Student: The target is a phage tail protein from Novosphingobium, possibly a single domain of it.

Target sequence: MAFAGASGKAIYVSQNSPLPVTSNACPAIPLSGTTSANLIAGPYTPIIGRSAILTLSGDWSGMVQLSRSTDGGGTRQPITLGGAPWALFSTNCCESVWDESDAAARLYLEITLTSGTLTYRLSQ

Starting nanobody, numbered sequentially along the chain: QVQLVESGGGLVQAGGSLRLSCAASGSIPSNSQRGWYRQAPGKQRELVAAITSYGIPLYADSVKGRFTLSRDNAKNTVYLQMNSLKPEDTAVYYCNVNIFNQYWGQGTQVTVSS

Predicted structure:
Amino acid sequence: MAFAGASGKAIYVSQNSPLPVTSNACPAIPLSGTTSANLIAGPYTPIIGRSAILTLSGDWSGMVQLSRSTDGGGTRQPITLGGAPWALFSTNCCESVWDESDAAARLYLEITLTSGTLTYRLSQ
Amino acid sequence: QVQLVESGGGLVQAGGSLRLSCAASGSIPSNSQRGWYRQAPGKQRELVAAITSYGIPLYADSVKGRFTLSRDNAKNTVYLQMNSLKPEDTAVYYCNVNIFNQYWGQGTQVTVSS
């Protein structure tokens, strides 16, 4: 199978000579901030096919849960792995937490603090 | 629009129990953050208990082991069971829902006599 090249000649495409491609993905704008109150941070618009990294720092107590929506935030689902809670933290971390493949998806950090001040960053 | 109505407060002797209820009117997603705060006279409002979207309750250290937070989604209500009450628990208790905006009840007084 072939397609026309720049000079109008057919160019064969094969497993050993794939089409040239370029990435059109823009860098995701990080979701970051500092809070001492309960907060649902987001939306975060993930880049498809890259791992999202969550960094939590500061002196805090509580829980941080990554959640996902495909309807603009009206319904959000907690992230799970094998049906068990995932990306649910009660301590500081720096972890790869999610790889997204649905362009409609938006991610949220659901922050519940019992004390202290949390600094968070979700990025790719 | 969300409206919250607290009930179950009152006067109780130390060592006693009370159960607070917070009924919500309006549509609340099941993954909403919900909780209870309290404010004693001359003090800042403090978190007492909160529940995550997985239904995991979190408690202030001062109430762990004595207070239990639960949720009844069918009644759109959260409860705070308060056992082994101490005079230090005397405060106005406020329920809260966080759905990008915070919603607060009017508060219910709890008074624990020695």

Tutor: Every structure and change in binding described here is a computed prediction, not a measurement.

Student: Can I order glutamine 33 to methionine with tyrosine 54 to valine without worrying about losing binding?

Tutor: No, predicted binding drops, so the starting sequence remains the working design. The binder's Gln33, in CDR1, touches target Ile40 and hydrogen-bonds to Thr112 and the Ile111 backbone. Its Tyr54, in CDR2, lies against target Gln65, Pro78, Pro85 and Leu88 and bonds to the Ile79 backbone. The variant cannot be placed reliably, perhaps because it gives up both polar groups and the ring.

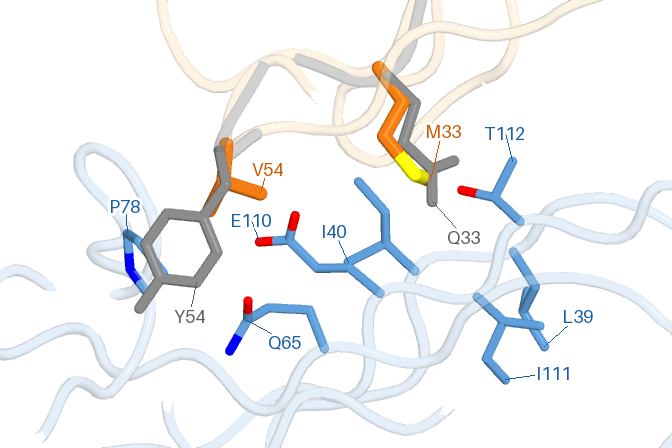
Glutamine 33 to methionine and tyrosine 54 to valine near target Ile40, Gln65, Pro78 and Thr112, with old side chains gray, new ones orange and target residues blue. Dashes in these pictures mark polar contacts in a single prediction; the text goes by what most predictions agree on, which may be fewer bonds.

Student: Gain, loss or no change from tyrosine 54 to phenylalanine alone?

Tutor: A large predicted gain, making this the working design. Without its hydroxyl, the ring gives up target Ile79, Pro85 and Leu88, keeps Gln65 and Pro78, and reaches Ser67, Arg76, Gln77 and Glu110. The binder's Ser53 also settles against Glu110. The plain ring probably fits better among the carbon portions of these polar side chains.

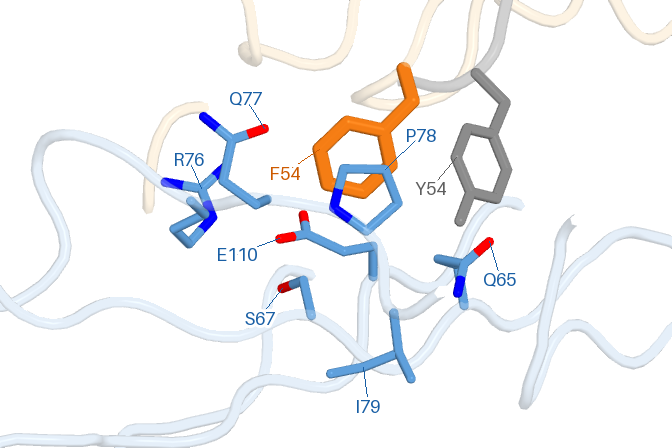
Tyrosine 54 to phenylalanine, with target Gln65, Ser67, Arg76, Pro78 and Glu110.

Student: Should I prioritize alanine 50 to arginine when choosing which binders to make?

Tutor: No, predicted binding falls sharply. The binder's Ala50, in CDR2, only grazes target Asn38 and Thr112. With arginine, no dependable complex emerges, suggesting there is little room for a long, charged side chain.

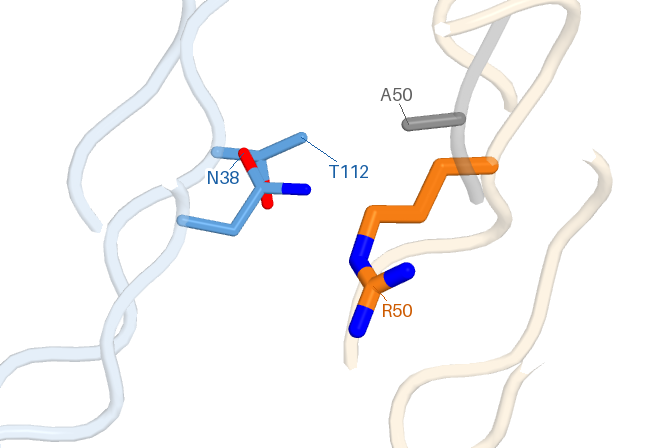
Alanine 50 to arginine, with target Asn38 and Thr112.

Student: Is binding impaired by asparagine 98 to histidine with phenylalanine 100 to tryptophan?

Tutor: Yes, severely in the prediction. In the binder's CDR3, Asn98 hydrogen-bonds to the backbone of target Asn38, while Phe100 rests on target Ile40 and Tyr108. Both replacements are bulkier and might crowd this patch, but the variant's position is too uncertain to tell.

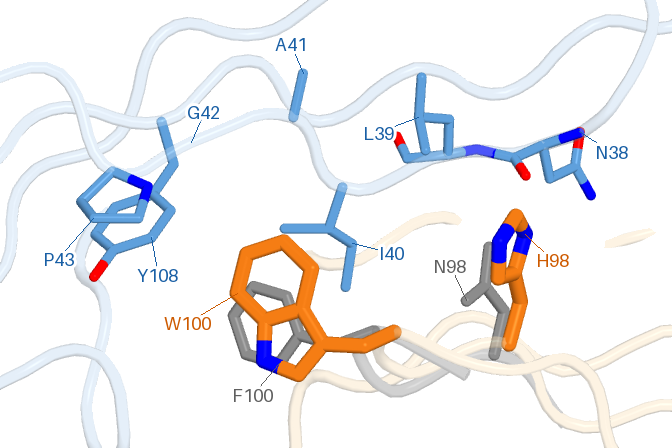
Asparagine 98 to histidine and phenylalanine 100 to tryptophan, overlaid on the working design's pose near target Asn38, Ile40 and Tyr108.

Student: Might phenylalanine 54 to leucine with tyrosine 59 to phenylalanine be expected to bind more poorly?

Tutor: Yes, much poorer binding is expected, with no trustworthy placement. The binder's Tyr59, in CDR2, merely brushes target Thr114, whereas Phe54 has broad contact around target Gln65 and Pro78. Losing that flat ring is the likelier cause, though the pair doesn't isolate it.

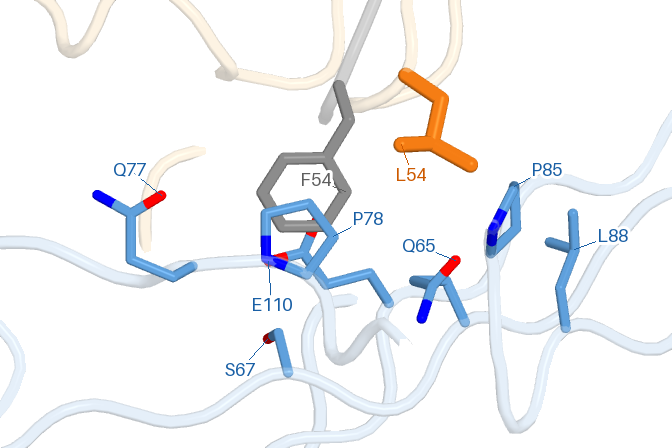
Phenylalanine 54 to leucine, with target Gln65, Ser67, Pro78 and Glu110.

Student: In which direction does serine 53 to glycine with phenylalanine 100 to aspartate push binding?

Tutor: Steeply downward in the model, which finds no convincing complex. Glycine removes the hydroxyl with which the binder's Ser53 can bond to target Glu110. Aspartate puts a charge where a ring met target Ile40 and Tyr108. Either could be costly.

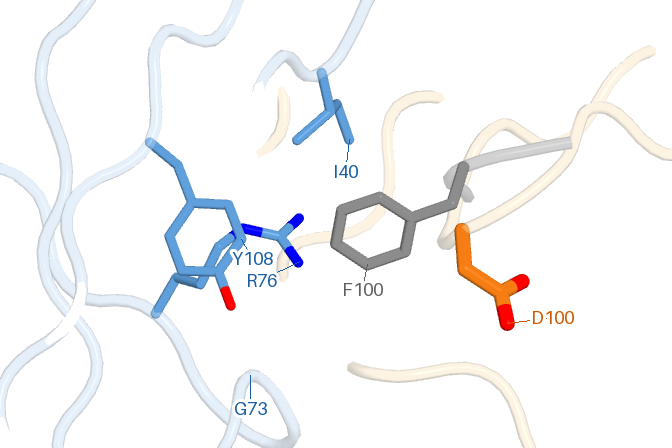
Phenylalanine 100 to aspartate, with target Ile40, Arg76 and Tyr108.

Student: Can I order serine 53 to threonine with isoleucine 56 to leucine and expect to keep binding?

Tutor: No, predicted binding drops a long way, and the pose becomes uncertain. The binder's Ser53 sits against target Glu110, and its Ile56 against target Met63. Both mutations preserve the chemistry but alter branching, so shape may matter closely in this stretch of CDR2.

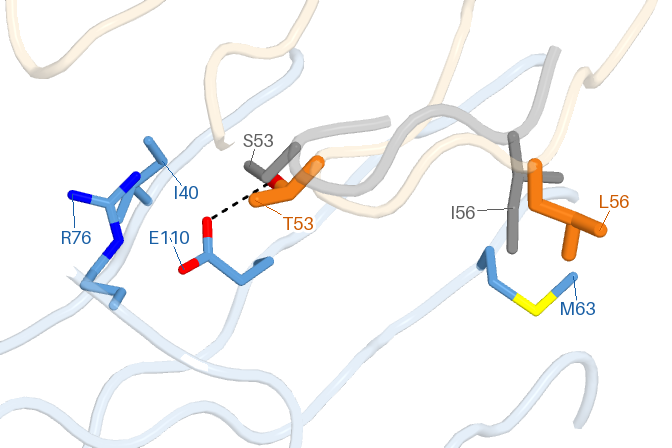
Serine 53 to threonine and isoleucine 56 to leucine, with target Met63 and Glu110.

Student: Gain, loss or no change from leucine 58 to serine with phenylalanine 100 to tyrosine?

Tutor: A large predicted loss, without a reliable pose. The binder's Leu58, in CDR2, covers target Gly62, Met63, Thr112 and Thr114, a strand surface that small, polar serine would probably leave exposed. Tyrosine adds a hydroxyl to the ring by target Ile40, and its share is unclear from this pair.

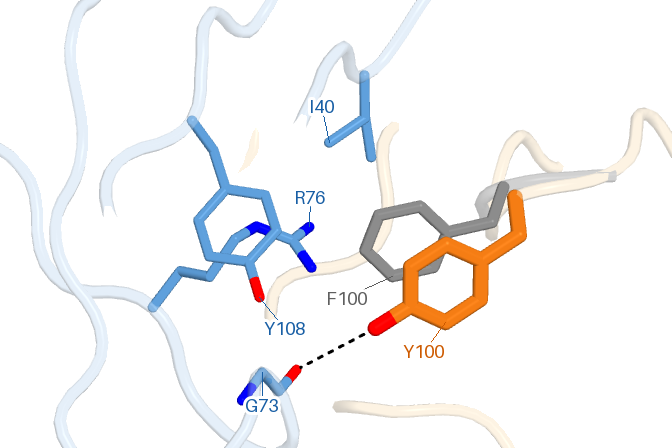
Phenylalanine 100 to tyrosine, with target Ile40, Gly73, Arg76 and Tyr108.

Student: Should I prioritize glutamine 33 to histidine with phenylalanine 100 to glycine?

Tutor: No, modelled binding falls heavily, and no clear arrangement appears. Histidine may not reproduce the hydrogen bonds from the binder's Gln33 to target Ile111 and Thr112, while glycine leaves no side chain to meet target Ile40 and Tyr108.

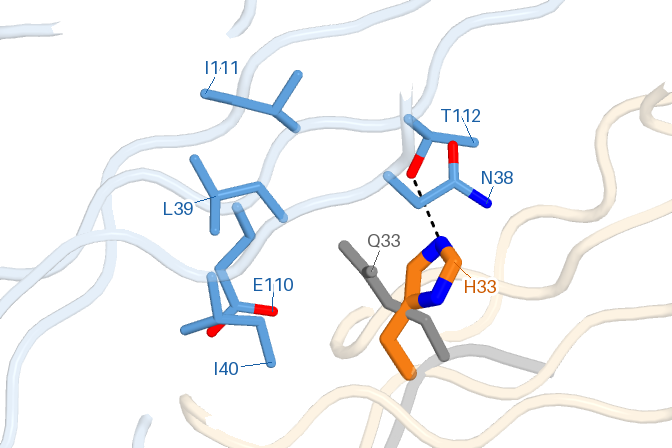
Glutamine 33 to histidine, with target Ile40, Ile111 and Thr112.

Student: Is binding impaired by phenylalanine 100 to tyrosine on its own?

Tutor: Yes, strongly in the prediction. Yet the ring keeps target Ile40 and Tyr108 and gains hydrogen bonds to Arg76 and the Gly73 backbone. Elsewhere, the binder's Asn98 gains contact with target Ile40, and Ser53 loses its close fit against target Glu110. These contacts don't explain so large a drop, and added hydrogen bonds evidently guarantee nothing.

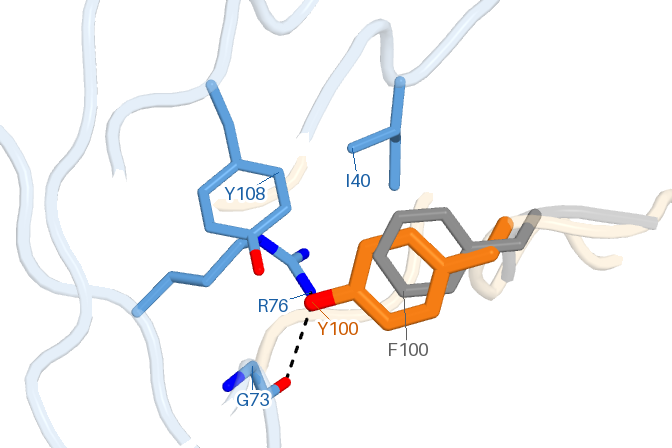
Phenylalanine 100 to tyrosine, with target Ile40, Gly73, Arg76 and Tyr108.

Student: Might serine 53 to arginine be expected to bind more poorly?

Tutor: Yes, far poorer binding is expected. Arginine could in principle pair with target Glu110, but the variant has no credible pose. The binder's serine already reaches that glutamate, so a much longer side chain probably doesn't fit.

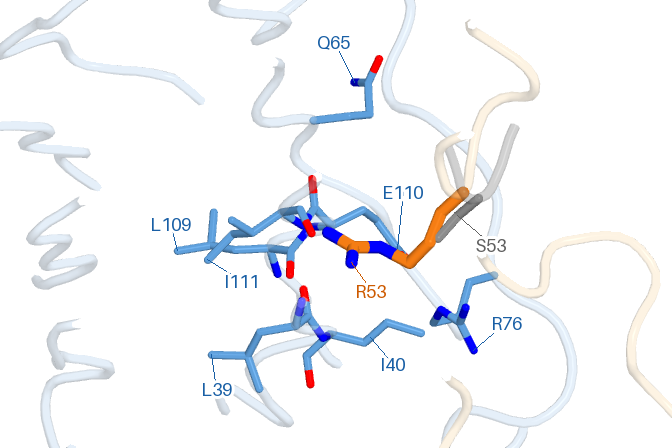
Serine 53 to arginine, overlaid on the working design's pose near target Gln65, Arg76 and Glu110.

Student: In which direction does phenylalanine 54 to tyrosine with phenylalanine 100 to leucine push binding?

Tutor: Far downward, as predicted here. The binder's restored Tyr54 misses target Ser67 and Arg76, its Leu100 keeps target Ile40 but loses Tyr108, and its Ser53 sits less snugly against target Glu110. Tyrosine was already the weaker choice at 54, so leucine's own cost is unknown.

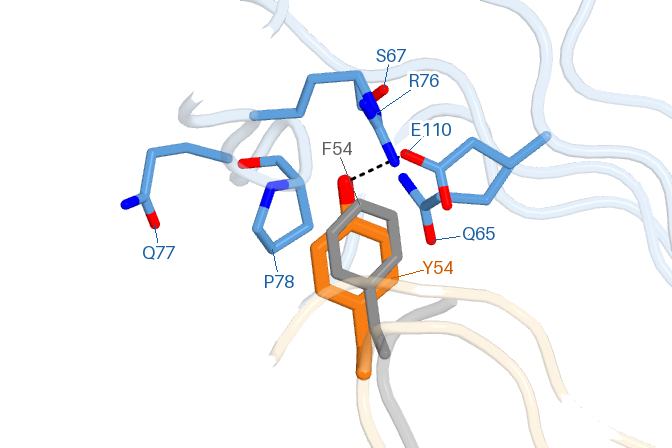
Phenylalanine 54 to tyrosine, with target Gln65, Ser67, Arg76 and Glu110.

Student: Can I order glutamine 33 to isoleucine with isoleucine 99 to aspartate and expect to keep binding?

Tutor: Yes, binding is predicted to improve, and both mutations enter the working design. The binder's residue 33 trades its hydrogen bonds to target Ile111 and Thr112 for nonpolar contact with Asn38 and Ile40, so those bonds seem dispensable. Residue 99, in CDR3, only skims target Ile40 before and after. Neither mutation can take the credit alone.

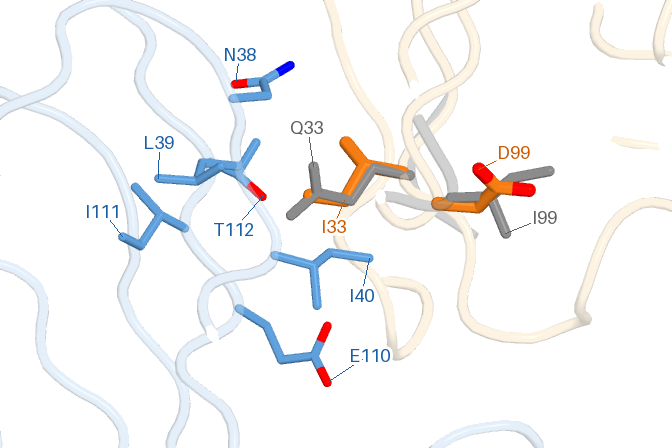
Glutamine 33 to isoleucine and isoleucine 99 to aspartate, with target Asn38, Ile40, Ile111 and Thr112.

Student: Gain, loss or no change from asparagine 98 to leucine with glutamine 102 to serine?

Tutor: A predicted gain, and both are carried forward. The binder's Leu98 replaces a hydrogen bond to the target's Asn38 backbone with side-chain contact against Asn38 and Leu39. Its residue 102, in CDR3, makes no lasting contact either way. Binder Ile56 now reaches target Leu88 and binder Phe100 reaches target Gly73, while the binder's Ile33 and Thr52 loosen. Leucine's nonpolar fit is a plausible cause, though it isn't isolated.

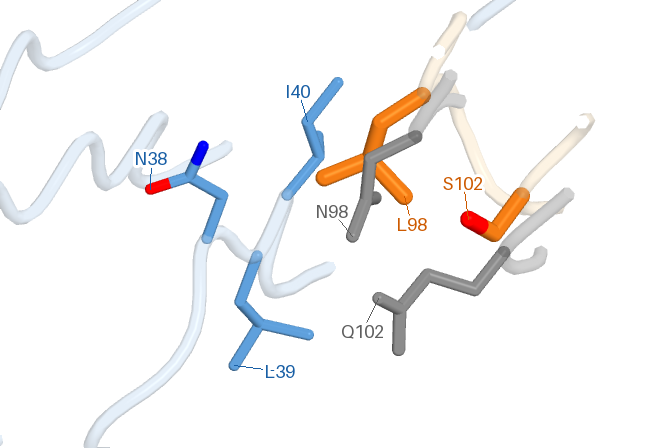
Asparagine 98 to leucine and glutamine 102 to serine, with target Asn38, Leu39 and Ile40.

Student: Should I prioritize phenylalanine 54 to tryptophan with tyrosine 59 to glutamate?

Tutor: No, computed binding falls a great deal. The binder's Trp54 keeps target Gln65, Arg76, Gln77 and Pro78 but loses Ser67 and Glu110, although Thr52 regains target Thr112. Binder residue 59 stays at the fringe, near target Thr114. The larger ring may fit badly, or the new charge may contribute.

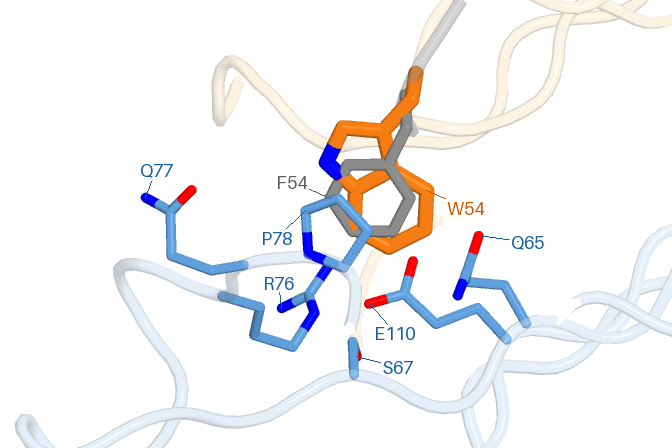
Phenylalanine 54 to tryptophan, with target Gln65, Ser67, Pro78 and Glu110.

Student: Is binding impaired by isoleucine 33 to valine with leucine 58 to proline?

Tutor: Yes, greatly in the model, which cannot settle on a pose. The binder's Ile33 now makes only light contact, whereas Leu58 lies on target Gly62, Met63 and Thr112. Proline could both shrink that contact and distort the binder's backbone, making it the stronger suspect.

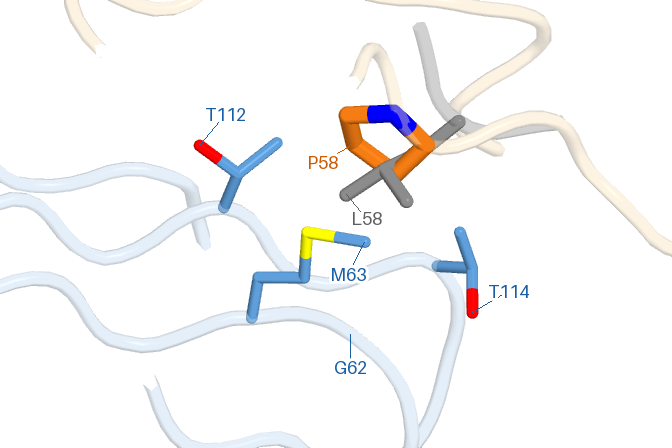
Leucine 58 to proline, with target Gly62, Met63, Thr112 and Thr114.

Student: Might isoleucine 33 to serine with aspartate 99 to leucine be expected to bind more poorly?

Tutor: Yes, much weaker binding is expected, and the placement is unreliable. Both binder residues only brush the target around Ile40, so their contacts don't explain the drop. They might help shape the binder's own loops.

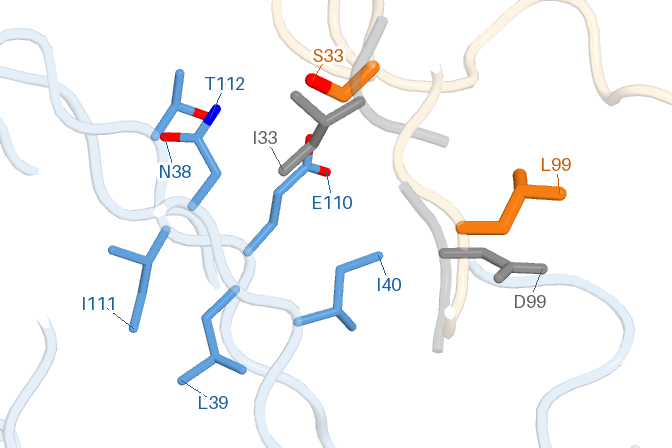
Isoleucine 33 to serine and aspartate 99 to leucine, with target Asn38, Ile40 and Thr112.

Student: In which direction does threonine 52 to serine with phenylalanine 54 to threonine push binding?

Tutor: Downward in the prediction. The binder's residue 52 stays in light contact with target Thr112 and now grazes Met63, while Thr54 keeps only target Gln65 and Pro78. Binder Ile56 loses target Leu88. Contacts gained by the binder's Ile33, Ser53 and Leu58 apparently don't make up for the missing ring.

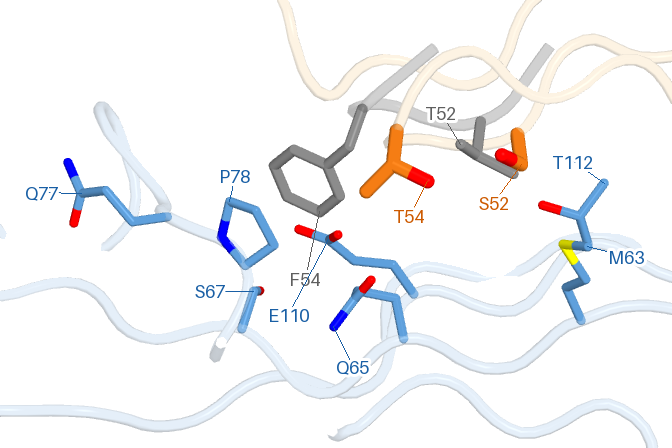
Threonine 52 to serine and phenylalanine 54 to threonine, with target Met63, Gln65, Pro78 and Thr112.

Student: Which design comes out best overall?

Tutor: The one carrying glutamine 33 to isoleucine, tyrosine 54 to phenylalanine, asparagine 98 to leucine, isoleucine 99 to aspartate and glutamine 102 to serine. It is predicted to bind far better than the start, with a confidently modelled interface.

Its sequence: QVQLVESGGGLVQAGGSLRLSCAASGSIPSNSIRGWYRQAPGKQRELVAAITSFGIPLYADSVKGRFTLSRDNAKNTVYLQMNSLKPEDTAVYYCNVLDFNSYWGQGTQVTVSS

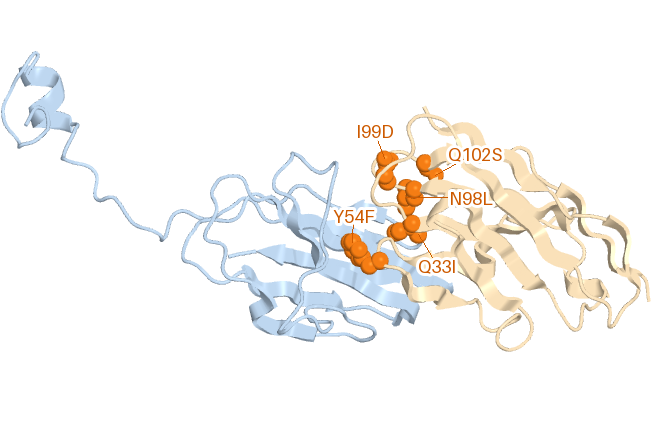
The whole final complex, with the target pale blue, the binder pale orange and side chains that differ from the start as orange spheres.

Student: What does this target want from a binder?

Tutor: The predictions favor closely fitted nonpolar side chains. The clearest case is phenylalanine at binder position 54, against target Gln65, Ser67, Arg76, Gln77, Pro78 and Glu110. They also favor phenylalanine at 100, on target Ile40, Gly73 and Tyr108, and small Ser53 bonding to target Glu110.

On evidence from paired mutations, they favor Ile56 and Leu58 around target Met63, Leu98 against target Asn38 and Leu39, and Ile33 together with Asp99. The binder's Asn31 and Tyr37 bond to target Arg76 and Asn38 respectively, and its Leu47 meets target Thr114, but these were never varied.

The predictions disfavor arginine at binder positions 50 and 53, a hydroxyl on either key phenylalanine, and every tested variant that removes or enlarges those rings.